The target is a MarR family transcriptional regulator from an unclassified Thioalkalivibrio.

Target sequence: MRIETPASRPTDPGTSAVAEREITASGKRHQQMLATVDLLRCHPGLTSSELSRTRTAESMGLDRYMIARRLPDAETAGLVERGPSRRDVMTHRTGVTWWPKEVE

Starting nanobody, numbered sequentially along the chain: QVQLVESGGGLVQPRGSLRLSCAASGFTVSRAYVSWYRQAPGKEREMVSTIHKGTNGANYSDSVKGRFTISRDNAKNTVYLHMNSLKPEDTAVYYCNADYKGLDPWGQGTQVTVSS

Folding the sequences together gives this model.
Amino acid sequence: MRIETPASRPTDPGTSAVAEREITASGKRHQQMLATVDLLRCHPGLTSSELSRTRTAESMGLDRYMIARRLPDAETAGLVERGPSRRDVMTHRTGVTWWPKEVE
Amino acid sequence: QVQLVESGGGLVQPRGSLRLSCAASGFTVSRAYVSWYRQAPGKEREMVSTIHKGTNGANYSDSVKGRFTISRDNAKNTVYLHMNSLKPEDTAVYYCNADYKGLDPWGQGTQVTVSS
């Protein structure tokens, strides 16, 4: 047995609900960032557009916009870094390549 | 001044092997991203492989995966492209390029010819 606790208390429902929502959203972005880092470890030296076209990204449910948003987050966290820019043979646009940062 | 010099090109039979060298001077090669590109007659220059600065990560084009390996010898300040299972389609001028602190040096190129 354990005492079931409601997600929000009656005496502070608005503040508790906002904090819970923010923690959940932050947790989802963090998990998506780590998945993007794992994707990049499988395919180092690609642009965000190139990464989005891999079968690995598809299997992880990561689209181009998710990858493009999470790579700067991973850079700030010290997990990845930017490399040389390269022309994408499919879109003909130039993009920065991304590389995992060795943490060991 | 910063320079890259390619060597090791030549004439080779199909399914043969070659090792290209890209010797760097004026900068430490392990602090740069170094890439091999190639250009066949009548075709656009294409990326072959890039090696990460300071780590062991590398990227390869689909056309060379499993046959070519890029490596770095820090003591000789040199990057290599080990080419195996060569095909006539690999015939091209091979260039090395570095991305070092905003500098973008290129080598002169070395010809690789795979005879049929």
């Amino acid at each position: 047995m354990r005492i079931e606790t409601p997600a929000s208390r009656p005496t502070d429902p608005g503040t508790s609900a906002v904090a819970e929502r923010e923690i959940t959203a932050s947790g989802k972005r963090h998990q998506q960032m780590l998945a993007t880092v794992d994707l990049l470890r499988c395919h180092p030296g690609l642009t965000s557009s190139e990464l989005s076209r891999t079968r690995t990204a598809e299997s992880m449910g990561l689209d181009r916009y998710m990858i493009a948003r999470r790579l700067p987050d991973a850079e700030t966290a010290g997990l990845v870094e930017r490399g040389p820019s390269r022309r994408d043979v499919m879109t003909h646009r130039t993009g920065v390549t991304w590389w995992p940062k060795e943490v060991e | 001044q910063v320079q890259l010099v390619e060597s090791g090109g030549g004439l080779v039979q199909p399914r043969g092997s070659l090792r290209l060298s890209c010797a760097a001077s004026g900068f430490t090669v392990s602090r740069a991203y170094v890439s091999w590109y190639r250009q066949a007659p009548g075709k656009e220059r294409e990326m072959v492989s890039t090696i990460h600065k300071g780590t062991n990560g590398a990227n390869y084009s689909d056309s060379v995966k499993g046959r070519f390996t890029i490596s770095r010898d820090n003591a000789k300040n040199t990057v290599y492209l080990h080419m195996n299972s060569l095909k006539p389609e690999d015939t091209a001028v091979y260039y090395c390029n570095a991305d070092y602190k905003g500098l973008d040096p290129w080598g002169q190129g070395t010809q690789v010819t795979v005879s049929s």

All structures and outcomes here are computed predictions, and none has been confirmed by experiment.

What happens when the binder takes p.Asn59Asp and p.Asp99Leu together? Its Asn59, in CDR2, hydrogen-bonds to the backbone of target Pro44 and rests against Gly45, while its Asp99, in CDR3, lies against target Pro84. Predicted affinity decreases, and the starting design remains the incumbent, the best so far. No reliable pose emerges to show which substitution is responsible.

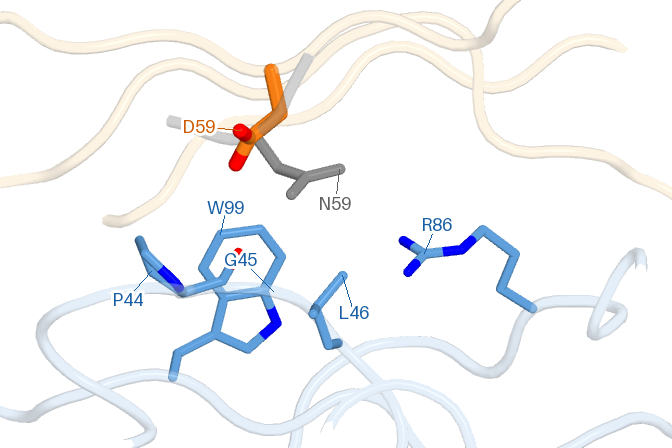
Binder p.Asn59Asp, with the old side chain gray, the new one orange, and target Pro44, Gly45, Arg86 and Trp99 blue. Dashes in these pictures mark polar contacts in a single prediction; the text counts only contacts that most of the models share.

How does p.Gly54Pro fare, at a CDR2 glycine that only grazes target Glu102? It is computed to be unfavorable. The variant cannot be placed with confidence, though proline may restrict a loop that relies on glycine's flexibility.

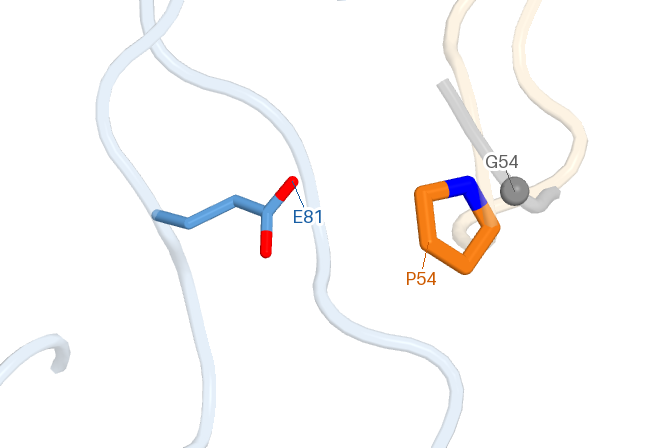
Binder p.Gly54Pro, laid onto the earlier pose, with target Glu81.

What about p.Tyr33Arg with p.Ala58Phe? Tyr33, in CDR1, hydrogen-bonds to target Glu81 and covers Gly83, Pro84 and Trp99, whereas Ala58, in CDR2, just brushes target Pro44 and Trp99. The pair is predicted to impair binding and leaves the pose uncertain. Losing the aromatic ring at 33 is a plausible cause, but it is not isolated.

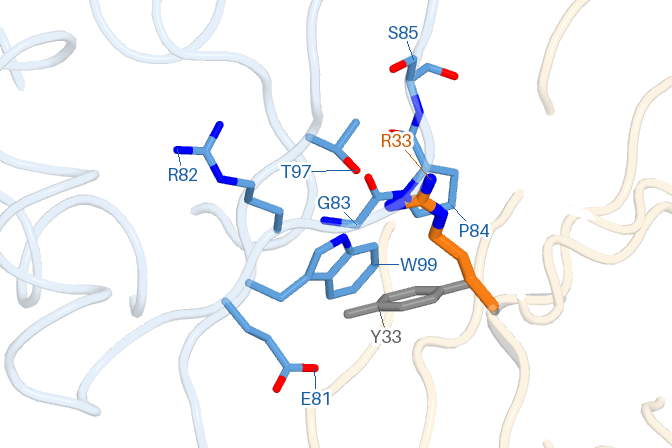
Binder p.Tyr33Arg, laid onto the earlier pose, with target Glu81, Pro84 and Trp99.

What follows from p.Gly54Leu and p.Asn59Arg, replacing the glycine near target Glu102 and the asparagine bonded to target Pro44? This variant is a poorer predicted binder. It has no dependable pose, so contacts cannot explain the result.

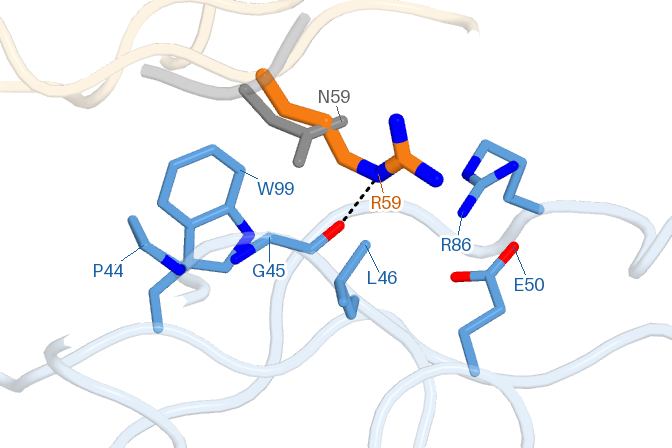
Binder p.Asn59Arg with target Pro44, Gly45, Arg86 and Trp99.

And if p.Asn59Ile alone puts a branched hydrocarbon where asparagine meets target Pro44 and Gly45? Predicted affinity decreases, with no trustworthy pose. Isoleucine's side chain cannot hydrogen-bond and perhaps offers too little surface in exchange.

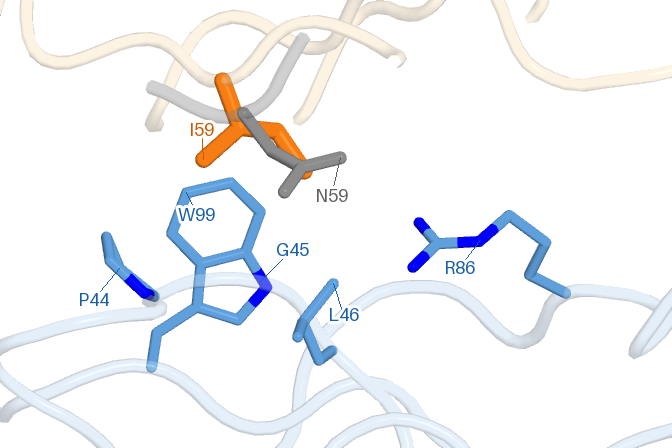
Binder p.Asn59Ile with target Pro44, Gly45 and Trp99.

How does the binder respond to p.Tyr33Asp and p.Thr50Ser? Tyr33 spans target Glu81, Gly83, Pro84 and Trp99, and Thr50, in CDR2, also leans on that tryptophan. The combination is computed to be unfavorable, and its placement is unreliable. Two smaller side chains may leave target Trp99 uncovered, and the aspartate could repel target Glu81.

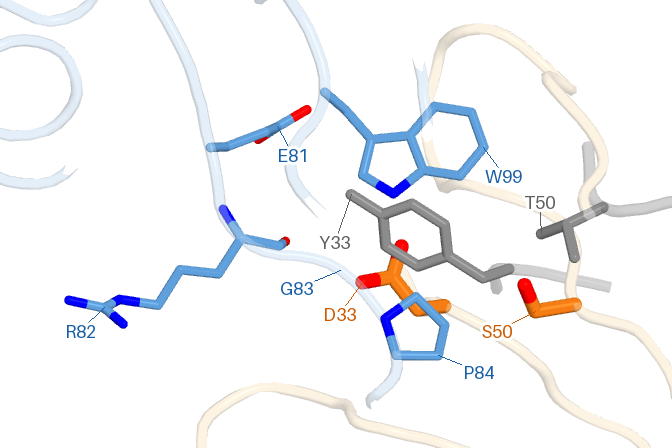
Binder p.Tyr33Asp and p.Thr50Ser with target Glu81, Pro84 and Trp99.

What does p.Asn59Trp do, exchanging the asparagine at target Pro44 and Gly45 for a large aromatic residue? It is predicted to improve binding, and the variant becomes the incumbent. Trp59 gives up the backbone hydrogen bond but lies against target Gly45, Arg86 and Trp99, while binder Asp99 eases off target Pro84. A broad ring suits the flat faces of arginine and tryptophan, which probably outweighs those losses.

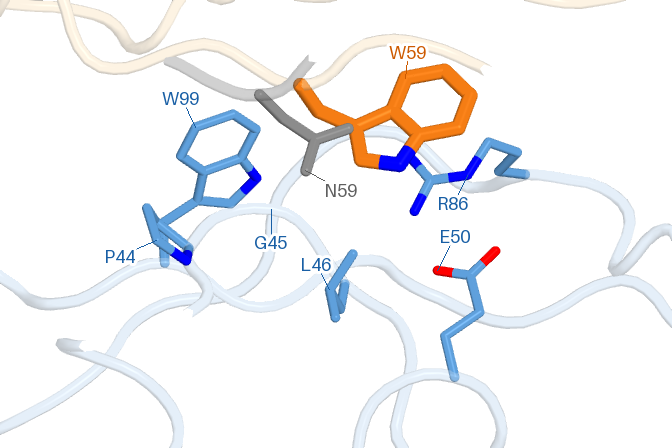
Binder p.Asn59Trp with target Gly45, Arg86 and Trp99.

With Trp59 in place, what comes of p.Tyr33Phe and p.Thr55His? Tyr33 hydrogen-bonds to target Glu81, and Thr55, in CDR2, scarcely reaches target Glu102. Predicted affinity increases greatly, and both substitutions are carried forward. Phe33 contacts the target strand from Glu81 through Pro84, now including Arg82, as well as Trp99, while His55 stays marginal. This suggests that the site favors a nonpolar ring, although neither substitution is tested alone.

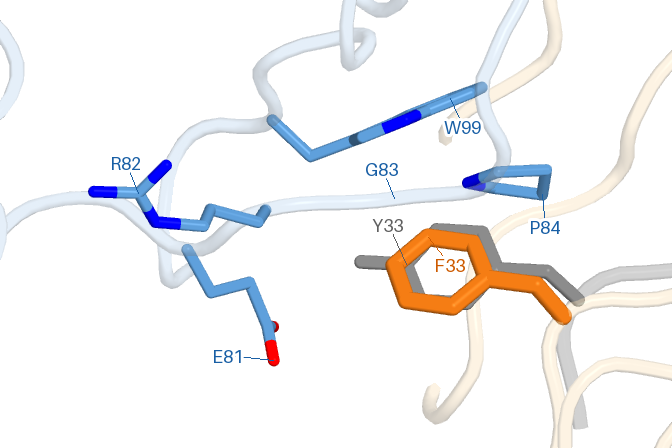
Binder p.Tyr33Phe with target Glu81 through Pro84 and Trp99.

What if p.Trp59Asn now restores the original residue, removing the ring from target Gly45, Arg86 and Trp99? The result is a far poorer predicted binder. Asn59 hydrogen-bonds to target Arg86 and the Pro44 backbone and touches Gly45 and Trp99, while binder Phe33 loses target Arg82. Broad aromatic contact appears to be worth more here than these hydrogen bonds.

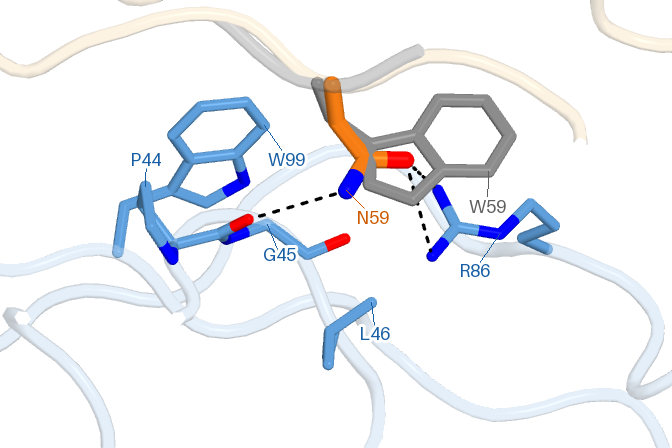
Binder p.Trp59Asn with target Pro44, Gly45, Arg86 and Trp99.

How does p.Ser35Phe turn out, enlarging a CDR1 residue that only skims target Pro84? It is computed to be strongly unfavorable. No credible pose results, possibly because a rigid ring does not fit the space.

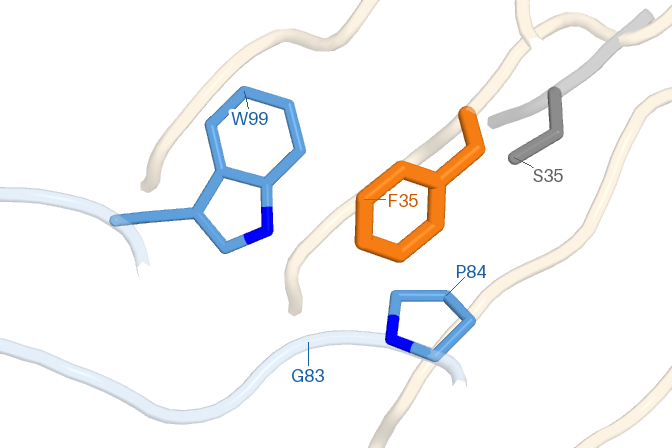
Binder p.Ser35Phe with target Gly83, Pro84 and Trp99.

What is the effect of p.Trp59Arg with p.Asp99Leu? Binder Trp59 covers target Gly45, Arg86 and Trp99, while binder Asp99 lightly touches target Gly83 and Pro84. Predicted affinity decreases sharply. Leu99 settles against those same two residues. Arg59 bonds to the target's Pro44 backbone and contacts Gly45, Leu46 and Trp99, but brings its positive charge near Arg86. That repulsion may compound the loss of the ring.

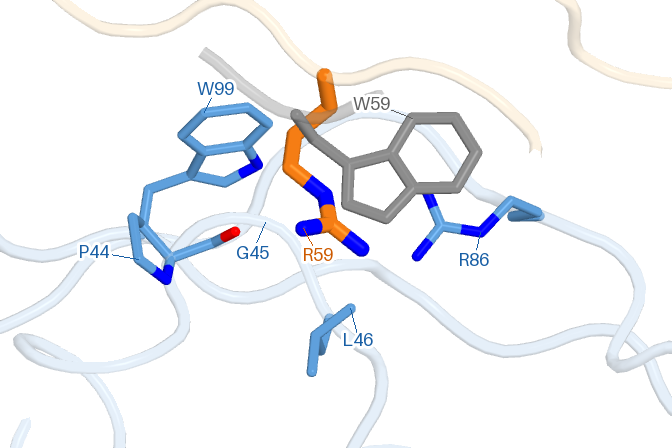
Binder p.Trp59Arg with target Pro44, Leu46, Arg86 and Trp99.

What about p.Ser35Gln and p.Gly57Val, where Ser35 hardly meets target Pro84 and Gly57, in CDR2, hardly meets target Trp99? This variant is a better predicted binder and takes over as the incumbent. Gln35 rests on target Pro84, and Val57 on target Pro44 and Val103. Binder Met47 also reaches Pro84, and binder His55 gains target Val103 and a hydrogen bond to the Pro100 backbone, although Phe33 loses target Glu81. The gain probably comes from a wider interface, with valine suiting the nonpolar loop residues.

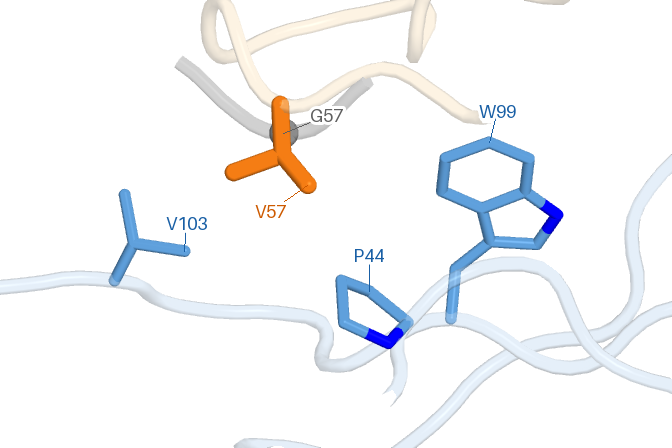
Binder p.Gly57Val with target Pro44, Trp99 and Val103.

What do the charge-preserving p.Lys53Arg and p.Asp99Glu do? Lys53, in CDR2, forms a salt bridge with target Glu81, and binder Asp99 grazes target Gly83 and Pro84. Predicted affinity is about the same, so the incumbent stays. Arg53 keeps the bridge, Glu99 reaches target Pro84, and binder Phe33 trades target Arg82 for Glu81. Either positive residue seems to serve at 53.

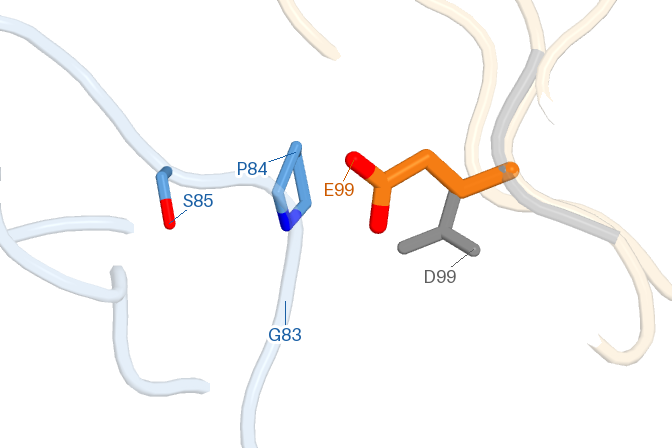
Binder p.Asp99Glu with target Gly83, Pro84 and Ser85.

And when p.Lys53Arg, at the bridge to target Glu81, joins p.Tyr100Arg, at a CDR3 position without lasting target contact? The pair is computed to be roughly neutral. Arg100 likewise finds no steady partner. Arg53 keeps the bridge and presses against Glu81, but approaches the positive target Lys101, effects that may cancel.

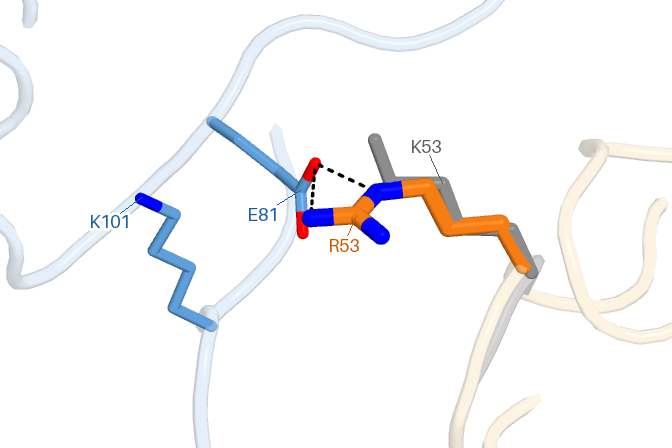
Binder p.Lys53Arg with target Glu81 and Lys101.

What happens if p.Gln35Ser shortens the side chain on target Pro84 while p.Lys53Arg replaces the lysine paired with target Glu81? Predicted binding hardly changes. Arg53 retains the bridge, Ser35 only brushes Pro84, and binder Met47 loses that proline. Since Arg53 looks neutral elsewhere, Gln35 seems dispensable, pointing to Val57 as the likelier source of their joint gain.

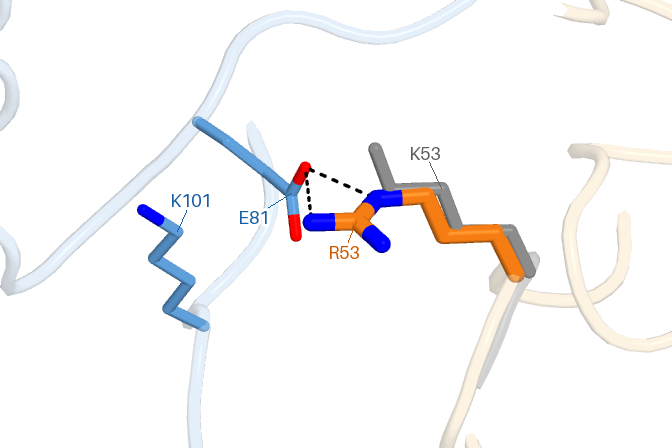
Binder p.Lys53Arg alongside target Glu81 and Lys101.

How do p.His55Ser and p.Trp59Asn fare? His55 engages target Val103 and the Pro100 backbone, and Trp59 sits on target Gly45, Arg86 and Trp99. Together they are predicted to impair binding severely. Ser55 merely skims target Glu104, Asn59 returns to target Pro44 and Gly45, and target Pro84 loses binder Met47 and Thr50 while gaining binder Asp99. Reverting Trp59 alone is already very costly in the earlier prediction, so the share due to His55 is unclear.

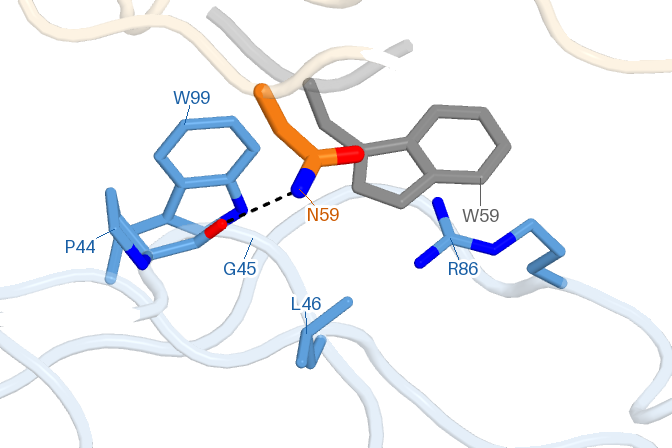
Binder p.Trp59Asn with target Pro44, Gly45, Arg86 and Trp99.

What results from p.Ser30Gly, at a CDR1 serine with no stable target contact, plus p.Lys53Arg at the bridge to target Glu81? The variant is a comparable predicted binder and is not kept. Gly30 gains no partner, and Arg53 again bridges to Glu81 near target Lys101, apparently without net benefit.

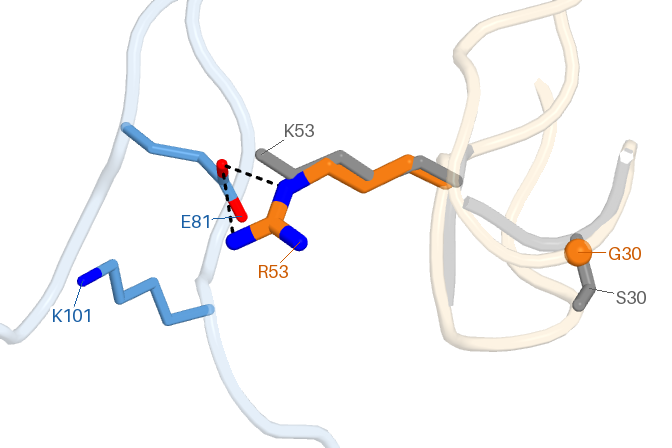
Binder p.Lys53Arg and p.Ser30Gly with target Glu81 and Lys101.

What if p.Ser30Gly, at that unengaged serine, instead accompanies p.Asp99Glu, at the aspartate skirting target Gly83 and Pro84? Predicted affinity holds about level, and the incumbent stands. The contacts are unchanged, suggesting that both positions are peripheral.

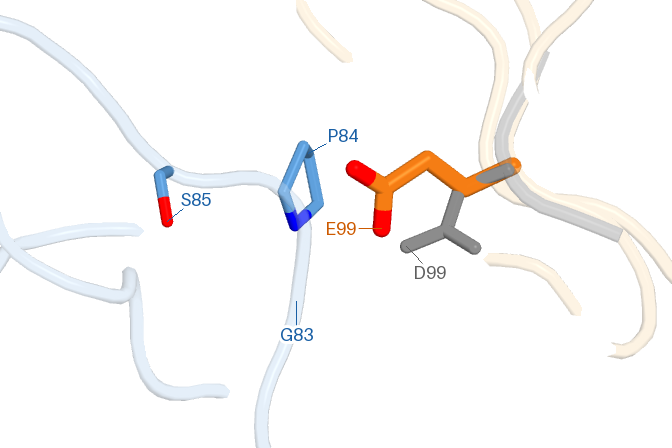
Binder p.Asp99Glu alongside target Gly83, Pro84 and Ser85.

What comes of p.Trp59Ile and p.Asp99Ala, replacing the ring on target Gly45, Arg86 and Trp99 and the aspartate near target Gly83 and Pro84? The pair is computed to be unfavorable. Ile59 touches target Pro44, Gly45 and Trp99 but misses Arg86. Ala99 meets target Pro84 as binder Met47 and Thr50 leave it, and Phe33 loses target Arg82. Nonpolar character alone seems insufficient at 59, though Ala99 may contribute to the loss.

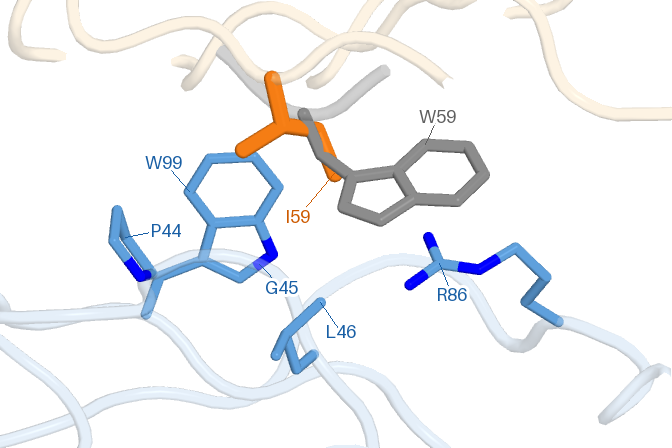
Binder p.Trp59Ile with target Pro44, Gly45, Arg86 and Trp99.

The best design overall carries p.Tyr33Phe, p.Ser35Gln, p.Thr55His, p.Gly57Val and p.Asn59Trp. It is a far better predicted binder than the start, with a confidently modelled interface.

Final sequence: QVQLVESGGGLVQPRGSLRLSCAASGFTVSRAFVQWYRQAPGKEREMVSTIHKGHNVAWYSDSVKGRFTISRDNAKNTVYLHMNSLKPEDTAVYYCNADYKGLDPWGQGTQVTVSS

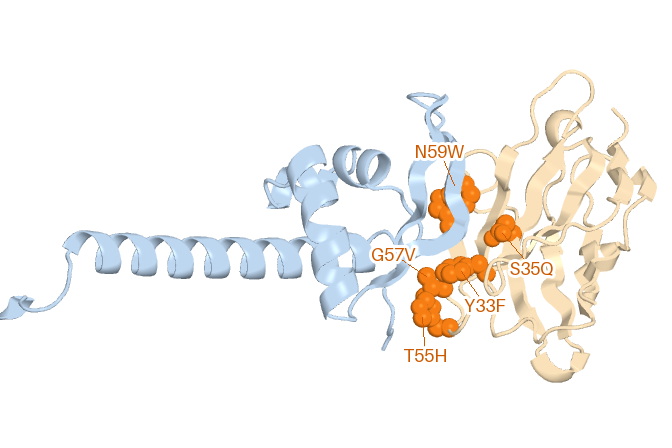
The final complex, with the target pale blue, the binder pale orange, and side chains that differ from the start as orange spheres.

The predictions favor a binder that meets target Trp99 with aromatic rings: tryptophan at 59, which also reaches target Gly45 and Arg86, and phenylalanine at 33, along target Arg82 to Pro84. Trp59 has the most direct support, since Phe33 shares its credit with His55. A small nonpolar valine at 57 extends the interface to target Pro44 and Val103, with binder His55 bonding to the Pro100 backbone nearby.

Around this core, the favored design pairs target Glu81 with a positive residue at binder position 53, either lysine or arginine. It also retains the hydrogen bond from binder His52 to Glu81, the salt bridge from binder Glu44 to target Arg87, and binder Met47 and Thr50 against target Pro84, though none of these is varied alone. Binder position 35 accepts serine or glutamine, while Gly30, Glu99 and Arg100 bring no evident gain.

On the binder, the predictions argue against a bulky ring at 35, proline at 54, and trading Trp59 for asparagine, isoleucine or arginine. Less directly, because the evidence comes from paired substitutions, they also discourage a charged residue at 33.